Side-chain requirements of a minibinder against bacterial ADP-ribosylation/crystallin J1

The site considered here, on the bacterial protein ADP-ribosylation/crystallin J1, poses a problem of mixed chemistry. It is built largely from loops, and its aromatic rings and prolines lie among acidic and basic side chains. A binder must cover nonpolar surface while accommodating charged groups that are costly to remove from water.

The target sequence is: MAPSTLTTTLYRPVGQAELDLIEASGRRRFPPRLPEQPIFYPVCNEEYATQIASRWNTAEGKVGYVTRFAVRSDFLARYDVQIVGSRVHAEYWIPAEDLEAFNDAIVGTIEVIGEHRAGGHDTTKDTTAR

The starting design is a helical minibinder of 81 residues: SKLEEAEKLIKEIEELLEKAIKSKSKKEKIELNNQMRDIAKKVVEVAGFDSELLGFRIHAMADGERKGIRNFAKDVEENLN

Backbone model:
């Protein structure tokens, strides 16, 4: 038996278009970044992903999803955890050209663990004043 | 004015994004992203956003590329007006 593979659980908030591509991959891979998207941003905790999925990805009546997946810890050792804002806001910055290697380091499947919709007429965020 | 200050900072973020899009260096992309995030923190401070909302706004801005920055600018304008 090979030595145990240590993994790190990561999350990514996605919209319907990205989820459809994840599903087409058999829930194994994130889609490549568009040319204007130089970095891929997986996040380190569910609370952070939920904030984004529920408050940002629900714009224009769209649905926000929270995905969860495991990545080999030895792959992630090449990158620093980046904290932007408060300590809960921890993420990795993966250059777009490294995304295929990141996908190869995913262990198991990418799971959808949350689904969020905005209520009412708000199409961006819950920032509409009344 | 705070709005003029924030708008200047957001223009700097846009310029950094365009450099990152054109960059062929992983190291340069990470450095430009660092600079964008540092400037975005200043915008959040100028705009007076709650610090608990700082990270998700900055993440969403960056992940959304040009549209993300535009939406961020709209949020800032609405908060200051």

All structures and changes in binding described here are computed, by a model that assesses predicted interfaces, and none is measured. Each mutant is made from, and compared with, the best design so far, termed the parent sequence. Substitutions always refer to the binder.

1. Asn71 to Gln leaves predicted affinity essentially unchanged. This helix 4 residue rests against target Trp56 with either amide side chain, so the extra methylene group brings no new partner. The starting design remains the parent sequence.

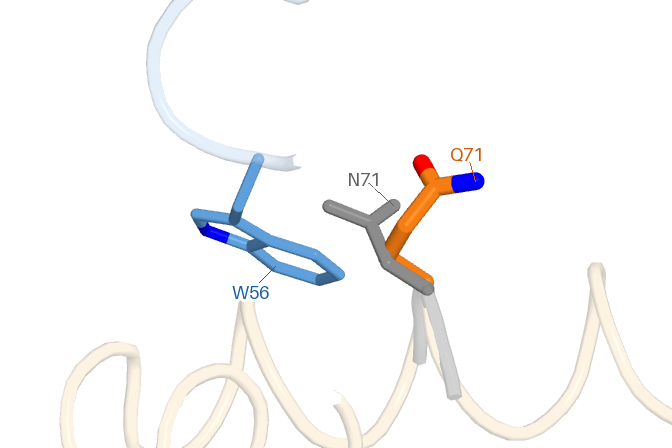
Asn71 to Gln beside target Trp56, with the old side chain in gray, the new one in orange and the target in blue. Each close-up shows one of several predicted models, with close polar atoms joined by dashes; some don't hold up in repeat predictions, and the text doesn't count them.

2. The Asn34 to Ser mutant is predicted to bind about as well as the parent sequence and is not retained. The smaller serine, in helix 2, still reaches target Trp93. Elsewhere, binder Glu65 loses both a hydrogen bond to target Gln37 and a close approach to the like-charged target Glu36, changes that may offset each other.

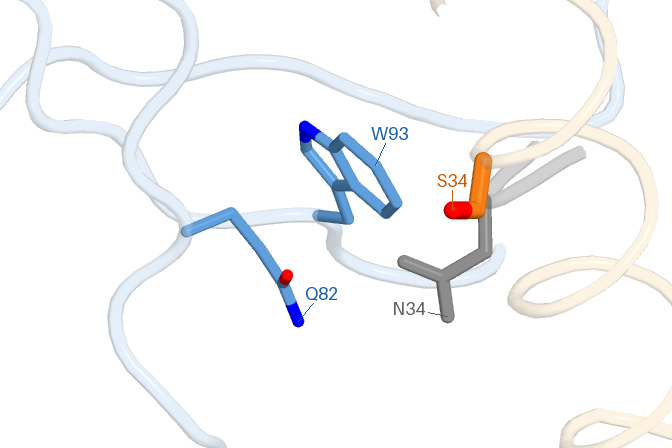
Asn34 to Ser, shown with target Gln82 and Trp93.

3. With Lys29 to Asn, predicted affinity decreases sharply. The helix 2 lysine lies against target Pro38 and forms a salt bridge with target Glu97, whereas the short, neutral asparagine holds no stable contact. Neighbouring interactions also disappear, including the hydrogen bond from binder Asn33 to target Tyr41, which suggests that the helix is less well seated.

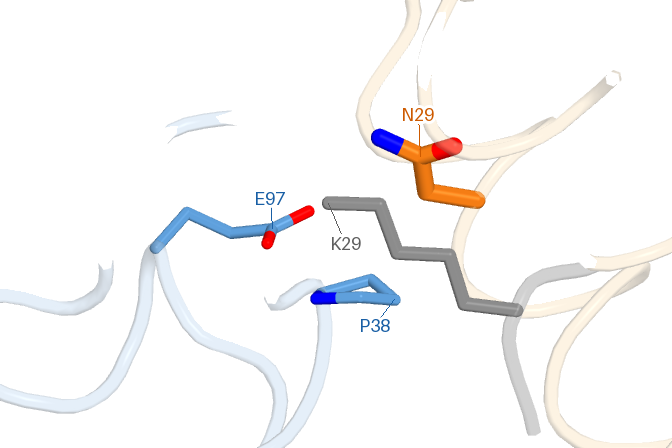
Lys29 to Asn, shown with target Pro38 and Glu97.

4. Ile21 to Trp makes no appreciable difference to predicted affinity. Isoleucine in helix 1 touches target Glu36; tryptophan keeps that contact, donates a hydrogen bond to the same residue's backbone and reaches target Pro38. The contacts do not explain why these additions bring no benefit, and isoleucine stays.

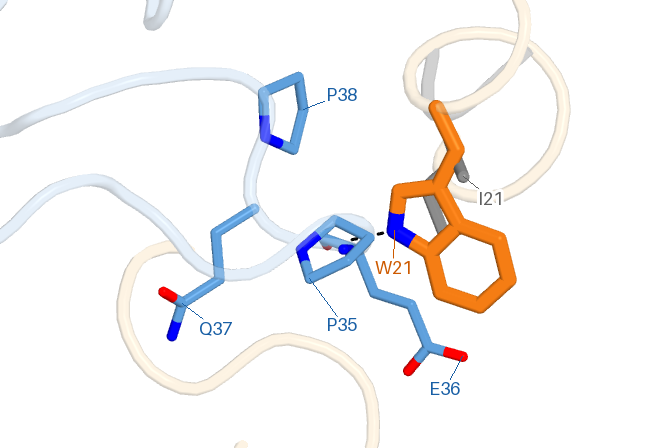
Ile21 to Trp beside target Pro35, Glu36, Gln37 and Pro38.

5. Ile21 to Met gives an equivalent predicted binder and is not adopted. Methionine simply reproduces the contact with target Glu36. Branched, flexible and aromatic hydrophobic side chains thus appear interchangeable here.

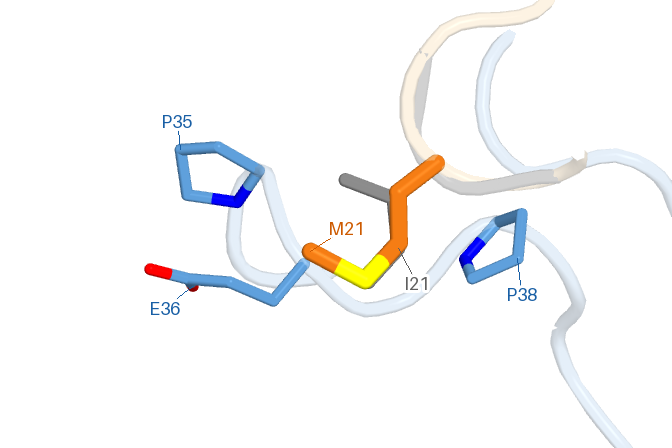
Ile21 to Met beside target Pro35, Glu36 and Pro38.

6. After Ile58 to Leu, predicted affinity is about the same. Both isomers pack from helix 3 against target Val84, so moving the branch point preserves a similar nonpolar contact. The parent sequence is unchanged.

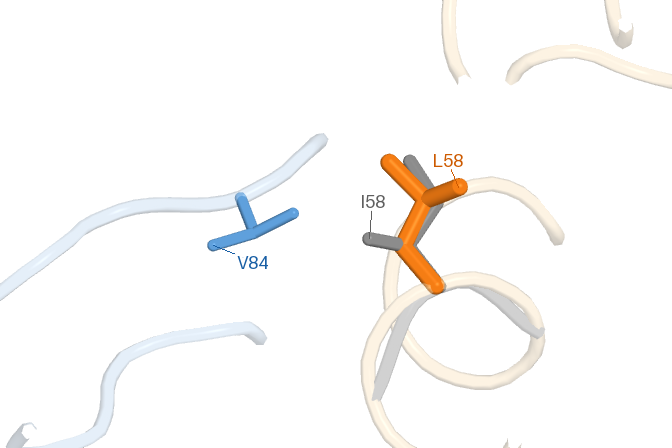
Ile58 to Leu next to target Val84.

7. The Lys26 to Leu mutant is predicted to bind far worse. Lysine, in helix 2, lies along target Pro95, Glu97 and Asp98 and forms a salt bridge with the last. Leucine maintains none of these contacts, and binder Ile30 also loses target Trp93. An uncharged, branched side chain seems poorly matched to this acidic patch.

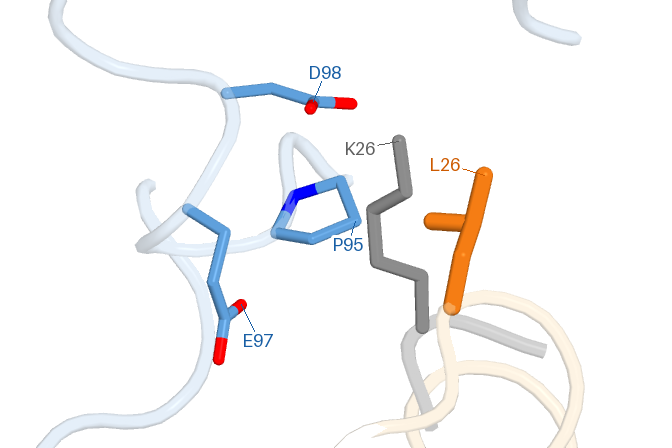
Lys26 to Leu, shown with target Pro95, Glu97 and Asp98.

8. Lys29 to Tyr yields a much poorer predicted binder. The mutant cannot be placed reliably on the target, so its contacts are unknown. A rigid ring may fit badly where lysine meets target Pro38 and Glu97, although this remains an inference.

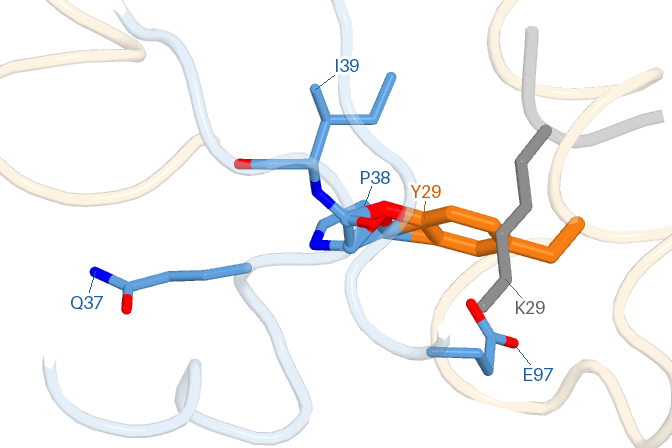
Lys29 to Tyr, shown with target Gln37, Pro38, Ile39 and Glu97.

9. When Ala20 to Phe is combined with Glu65 to Lys, predicted affinity is far lower. In the parent sequence, the helix 1 alanine only grazes target Pro38, while the loop glutamate lies against target Glu36 and hydrogen-bonds to target Gln37. Charge reversal might be expected to relieve repulsion, but no dependable complex is obtained, and the loss cannot be assigned to either substitution.

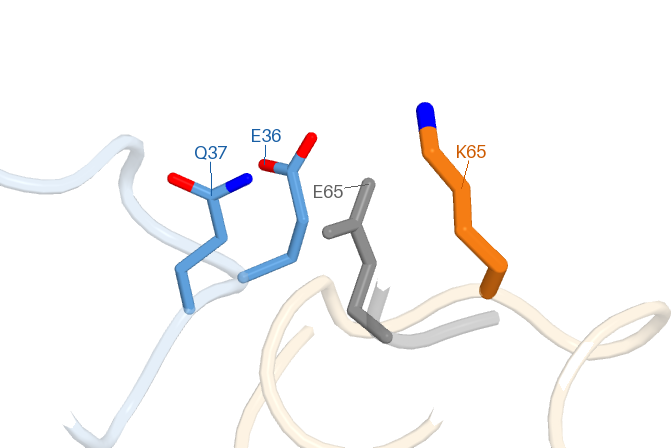
Glu65 to Lys beside target Glu36 and Gln37.

10. With Arg37 to Leu and Arg57 to Trp together, predicted affinity increases. Leu37, in helix 2, gives up a salt bridge to target Glu91 but keeps the packing against target Val84 and Trp93. Position 57, in helix 3, has no persistent target contact before or after. Leucine may cover the nonpolar patch without the cost of burying a charge, but the two effects are not separated here. Both substitutions enter the parent sequence.

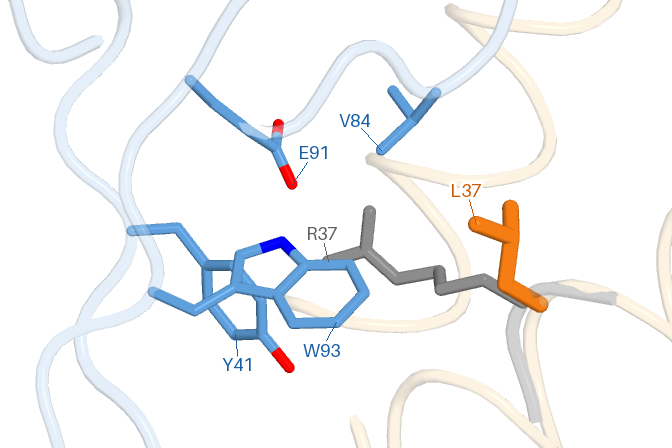
Arg37 to Leu among target Tyr41, Val84, Glu91 and Trp93.

11. The mutant carrying Lys29 to Tyr and Asn71 to Asp is predicted to bind much worse. The original residues engage target Pro38 and Glu97, and target Trp56, respectively; the new complex is too uncertain to interpret. Tyrosine alone has a similar effect in mutant 8, so little can be concluded about the aspartate.

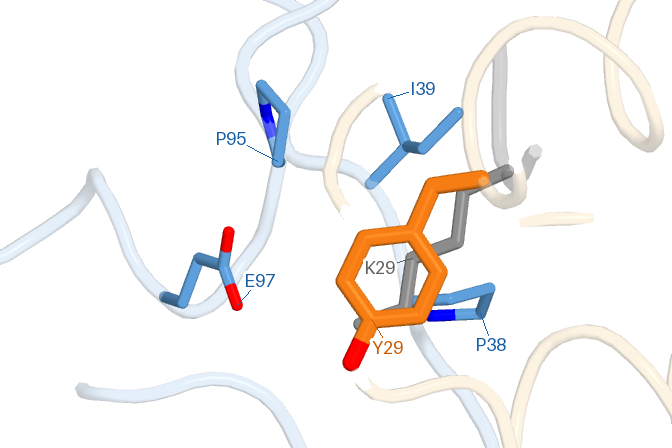
Lys29 to Tyr, shown with target Pro38, Ile39, Pro95 and Glu97.

12. Asn33 to Val has little effect on predicted affinity and is not kept. Asparagine, in helix 2, contacts target Ile39, Tyr41 and Trp93 and hydrogen-bonds to the tyrosine, while valine retains only the tryptophan contact. The hydrogen bond may contribute little once the cost of desolvating the amide is paid.

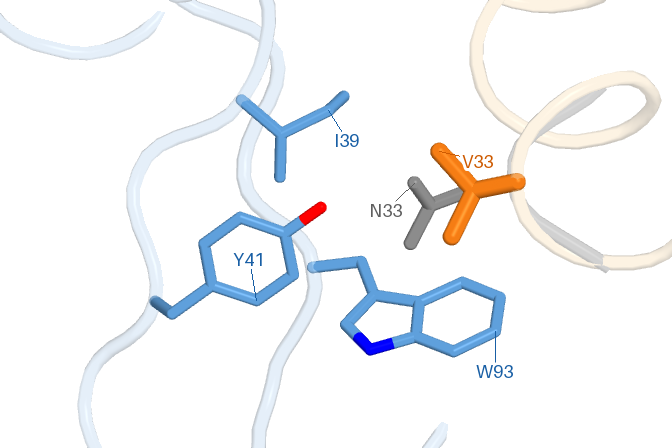
Asn33 to Val among target Ile39, Tyr41 and Trp93.

13. Predicted affinity is lower for Lys24 to Arg combined with Lys26 to Val. The loop residue at position 24 loses a marginal contact with target Glu97. Val26 still touches target Pro95 but loses target Glu97 and the salt bridge to target Asp98, and some packing by helices 3 and 4 also lapses. Although the substitutions are coupled, the result agrees with mutant 7 in suggesting a role for the charge at position 26.

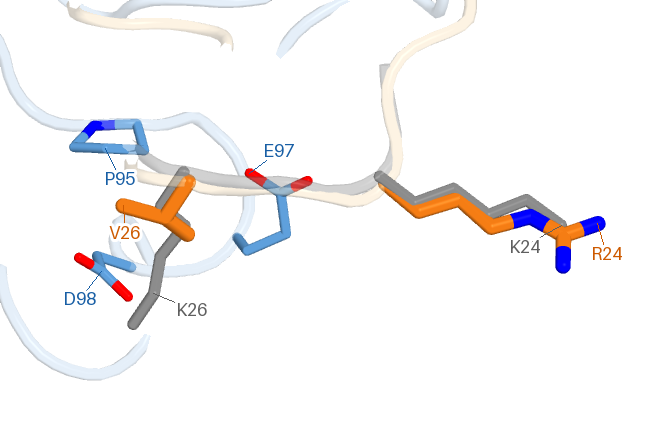
Lys26 to Val and Lys24 to Arg, shown with target Pro95, Glu97 and Asp98.

14. Phe56 to Pro produces a better predicted binder, which becomes the parent sequence. Phenylalanine lies against target Ile52, Arg55 and Trp56, whereas proline meets target Tyr48, Gln51, Trp56 and His89. Binder Trp57 now reaches target Trp56, and binder Asn71 leaves it. Proline is often tolerated near the start of a helix, and its compact ring may let helix 3 settle more favourably among these aromatic residues.

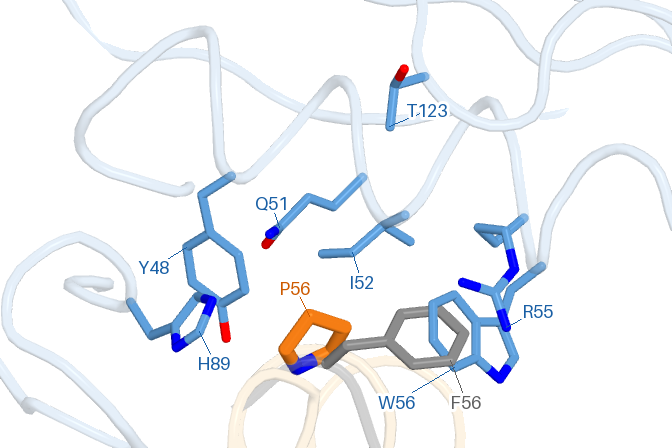
Phe56 to Pro among target Tyr48, Gln51, Ile52, Arg55, Trp56 and His89.

15. Lys29 to Val together with Glu65 to Arg leaves predicted affinity about level, and neither is carried forward. Valine loses the salt bridge to target Glu97 but holds target Pro38 and adds target Ile39. Arginine keeps the contacts with target Glu36 and Gln37 and extends to target Pro38. Nonpolar packing may therefore stand in for the salt bridge, or the arginine may compensate for a loss at position 29.

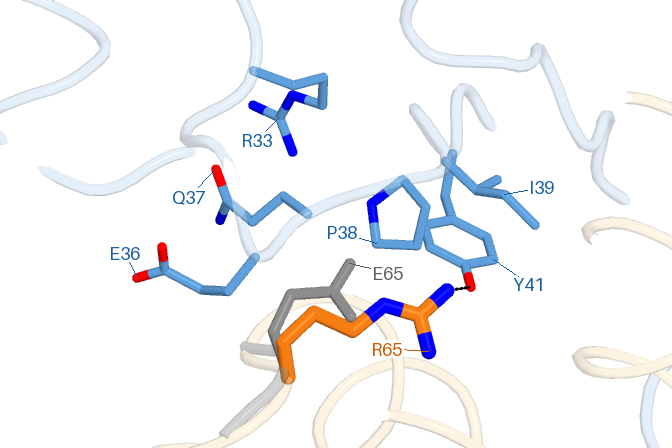
Glu65 to Arg, shown with target Arg33, Glu36, Gln37 and Pro38.

16. The Trp57 to Phe mutant is predicted to bind much like the parent sequence. Either ring rests on target Trp56, so the larger indole offers no evident advantage. Tryptophan remains in place.

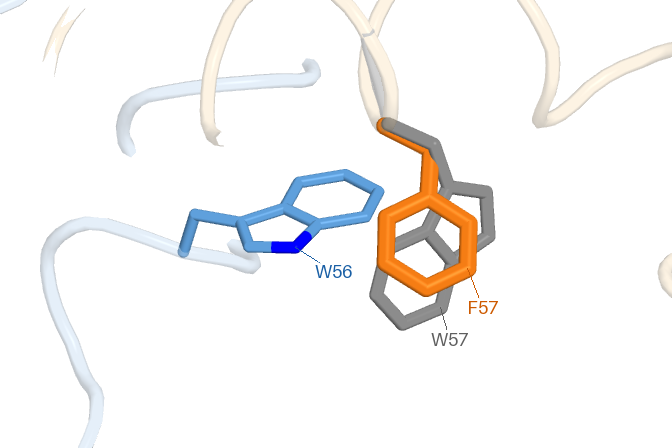
Trp57 to Phe next to target Trp56.

17. With Ile58 to Phe, predicted affinity increases greatly. In the current parent sequence isoleucine only brushes target Val84, whereas phenylalanine packs against both Val84 and Trp93 of the target. The longer aromatic side chain probably fills space that isoleucine leaves open, and that leucine does not reach in the earlier background of mutant 6. This mutant becomes the parent sequence.

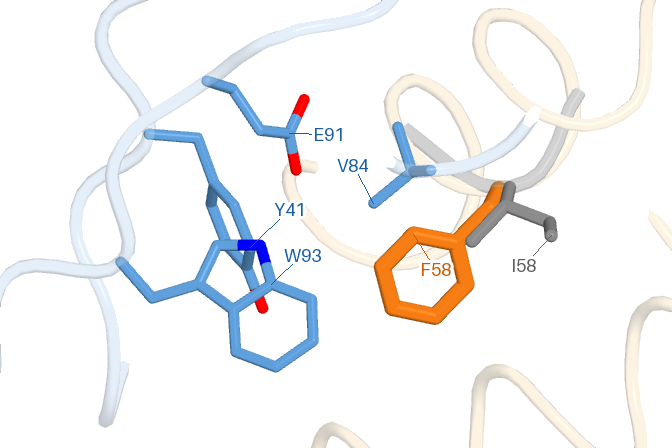
Ile58 to Phe among target Tyr41, Val84, Glu91 and Trp93.

18. Trp57 to Arg, which restores the starting residue, gives a comparable predicted binder and is not adopted. Arginine also lies against target Trp56. This tolerance points to Leu37 as the likelier source of the gain in mutant 10, although the surrounding sequence has since changed.

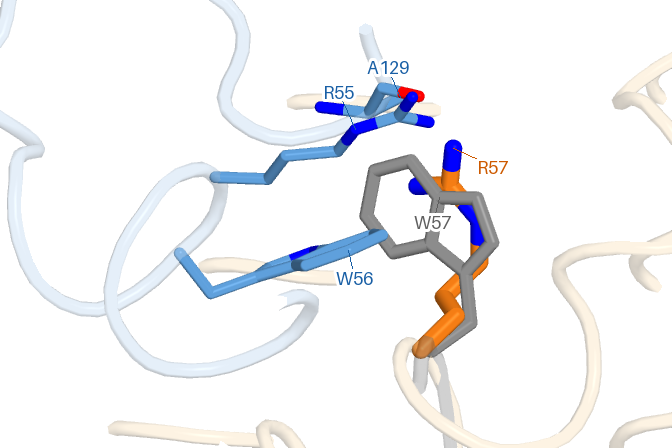
Trp57 to Arg beside target Arg55 and Trp56.

19. For Lys29 to Asn in the present parent sequence, predicted affinity is far lower. The salt bridge to target Glu97 disappears, and asparagine makes only glancing contact with target Pro38 and Ile39. Binder Leu17 and Ala20 also lose target Pro38, and binder Lys26 no longer packs against target Asp98. A new hydrogen bond from binder Glu52 to target Ser86 evidently does not compensate.

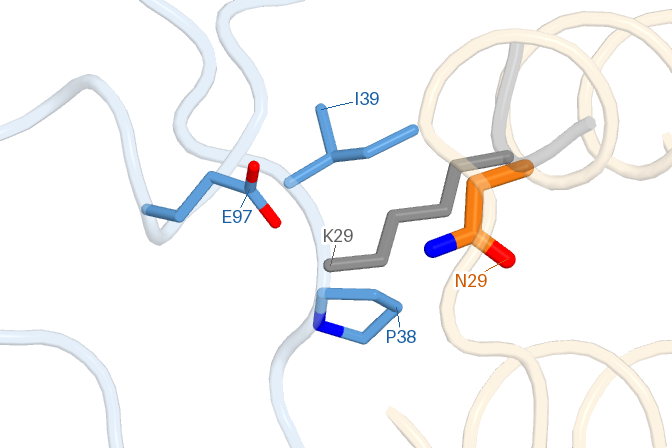
Lys29 to Asn, shown with target Pro38, Ile39 and Glu97.

The best design in the series is mutant 17, which carries Arg37 to Leu, Phe56 to Pro, Arg57 to Trp and Ile58 to Phe. It is predicted to bind far better than the starting design, and its interface is modelled with confidence.

Its sequence is: SKLEEAEKLIKEIEELLEKAIKSKSKKEKIELNNQMLDIAKKVVEVAGFDSELLGPWFHAMADGERKGIRNFAKDVEENLN

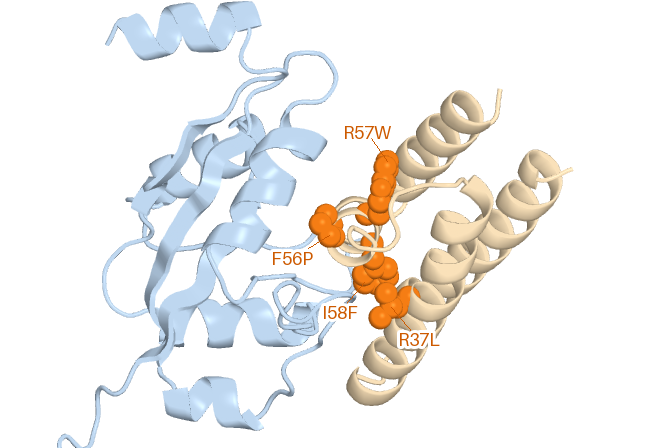
The whole final complex, with the target in pale blue, the binder in pale orange and the side chains that differ from the start as orange spheres.

Taken together, the predictions favour a binder that presents a nonpolar centre from helices 2 and 3, flanked by complementary charges. Target Val84 and Trp93 are best covered by an aromatic ring at binder position 58, probably assisted by leucine at 37. At binder position 56, compact proline is preferred to phenylalanine against target Tyr48, Trp56 and His89. Binder position 26 favours lysine, paired with target Asp98, and position 29 favours a side chain that packs firmly on target Pro38. Lysine does so while pairing with target Glu97; valine is tolerated in its only test, alongside binder Arg65. Binder His59 hydrogen-bonds to target Glu91, and binder Asp63 pairs with target Arg12 and Arg33, but neither position is varied, so their importance is untested.

The predictions argue against asparagine or tyrosine at binder position 29, uncharged aliphatic residues at 26, and the combination of Phe20 with Lys65. Binder positions 21, 33, 34, 57 and 71 accept the single substitutions examined with little predicted effect, even where contacts are added or lost. The favoured course is to fill the nonpolar centre closely while preserving the two lysines that face the target's acidic edge.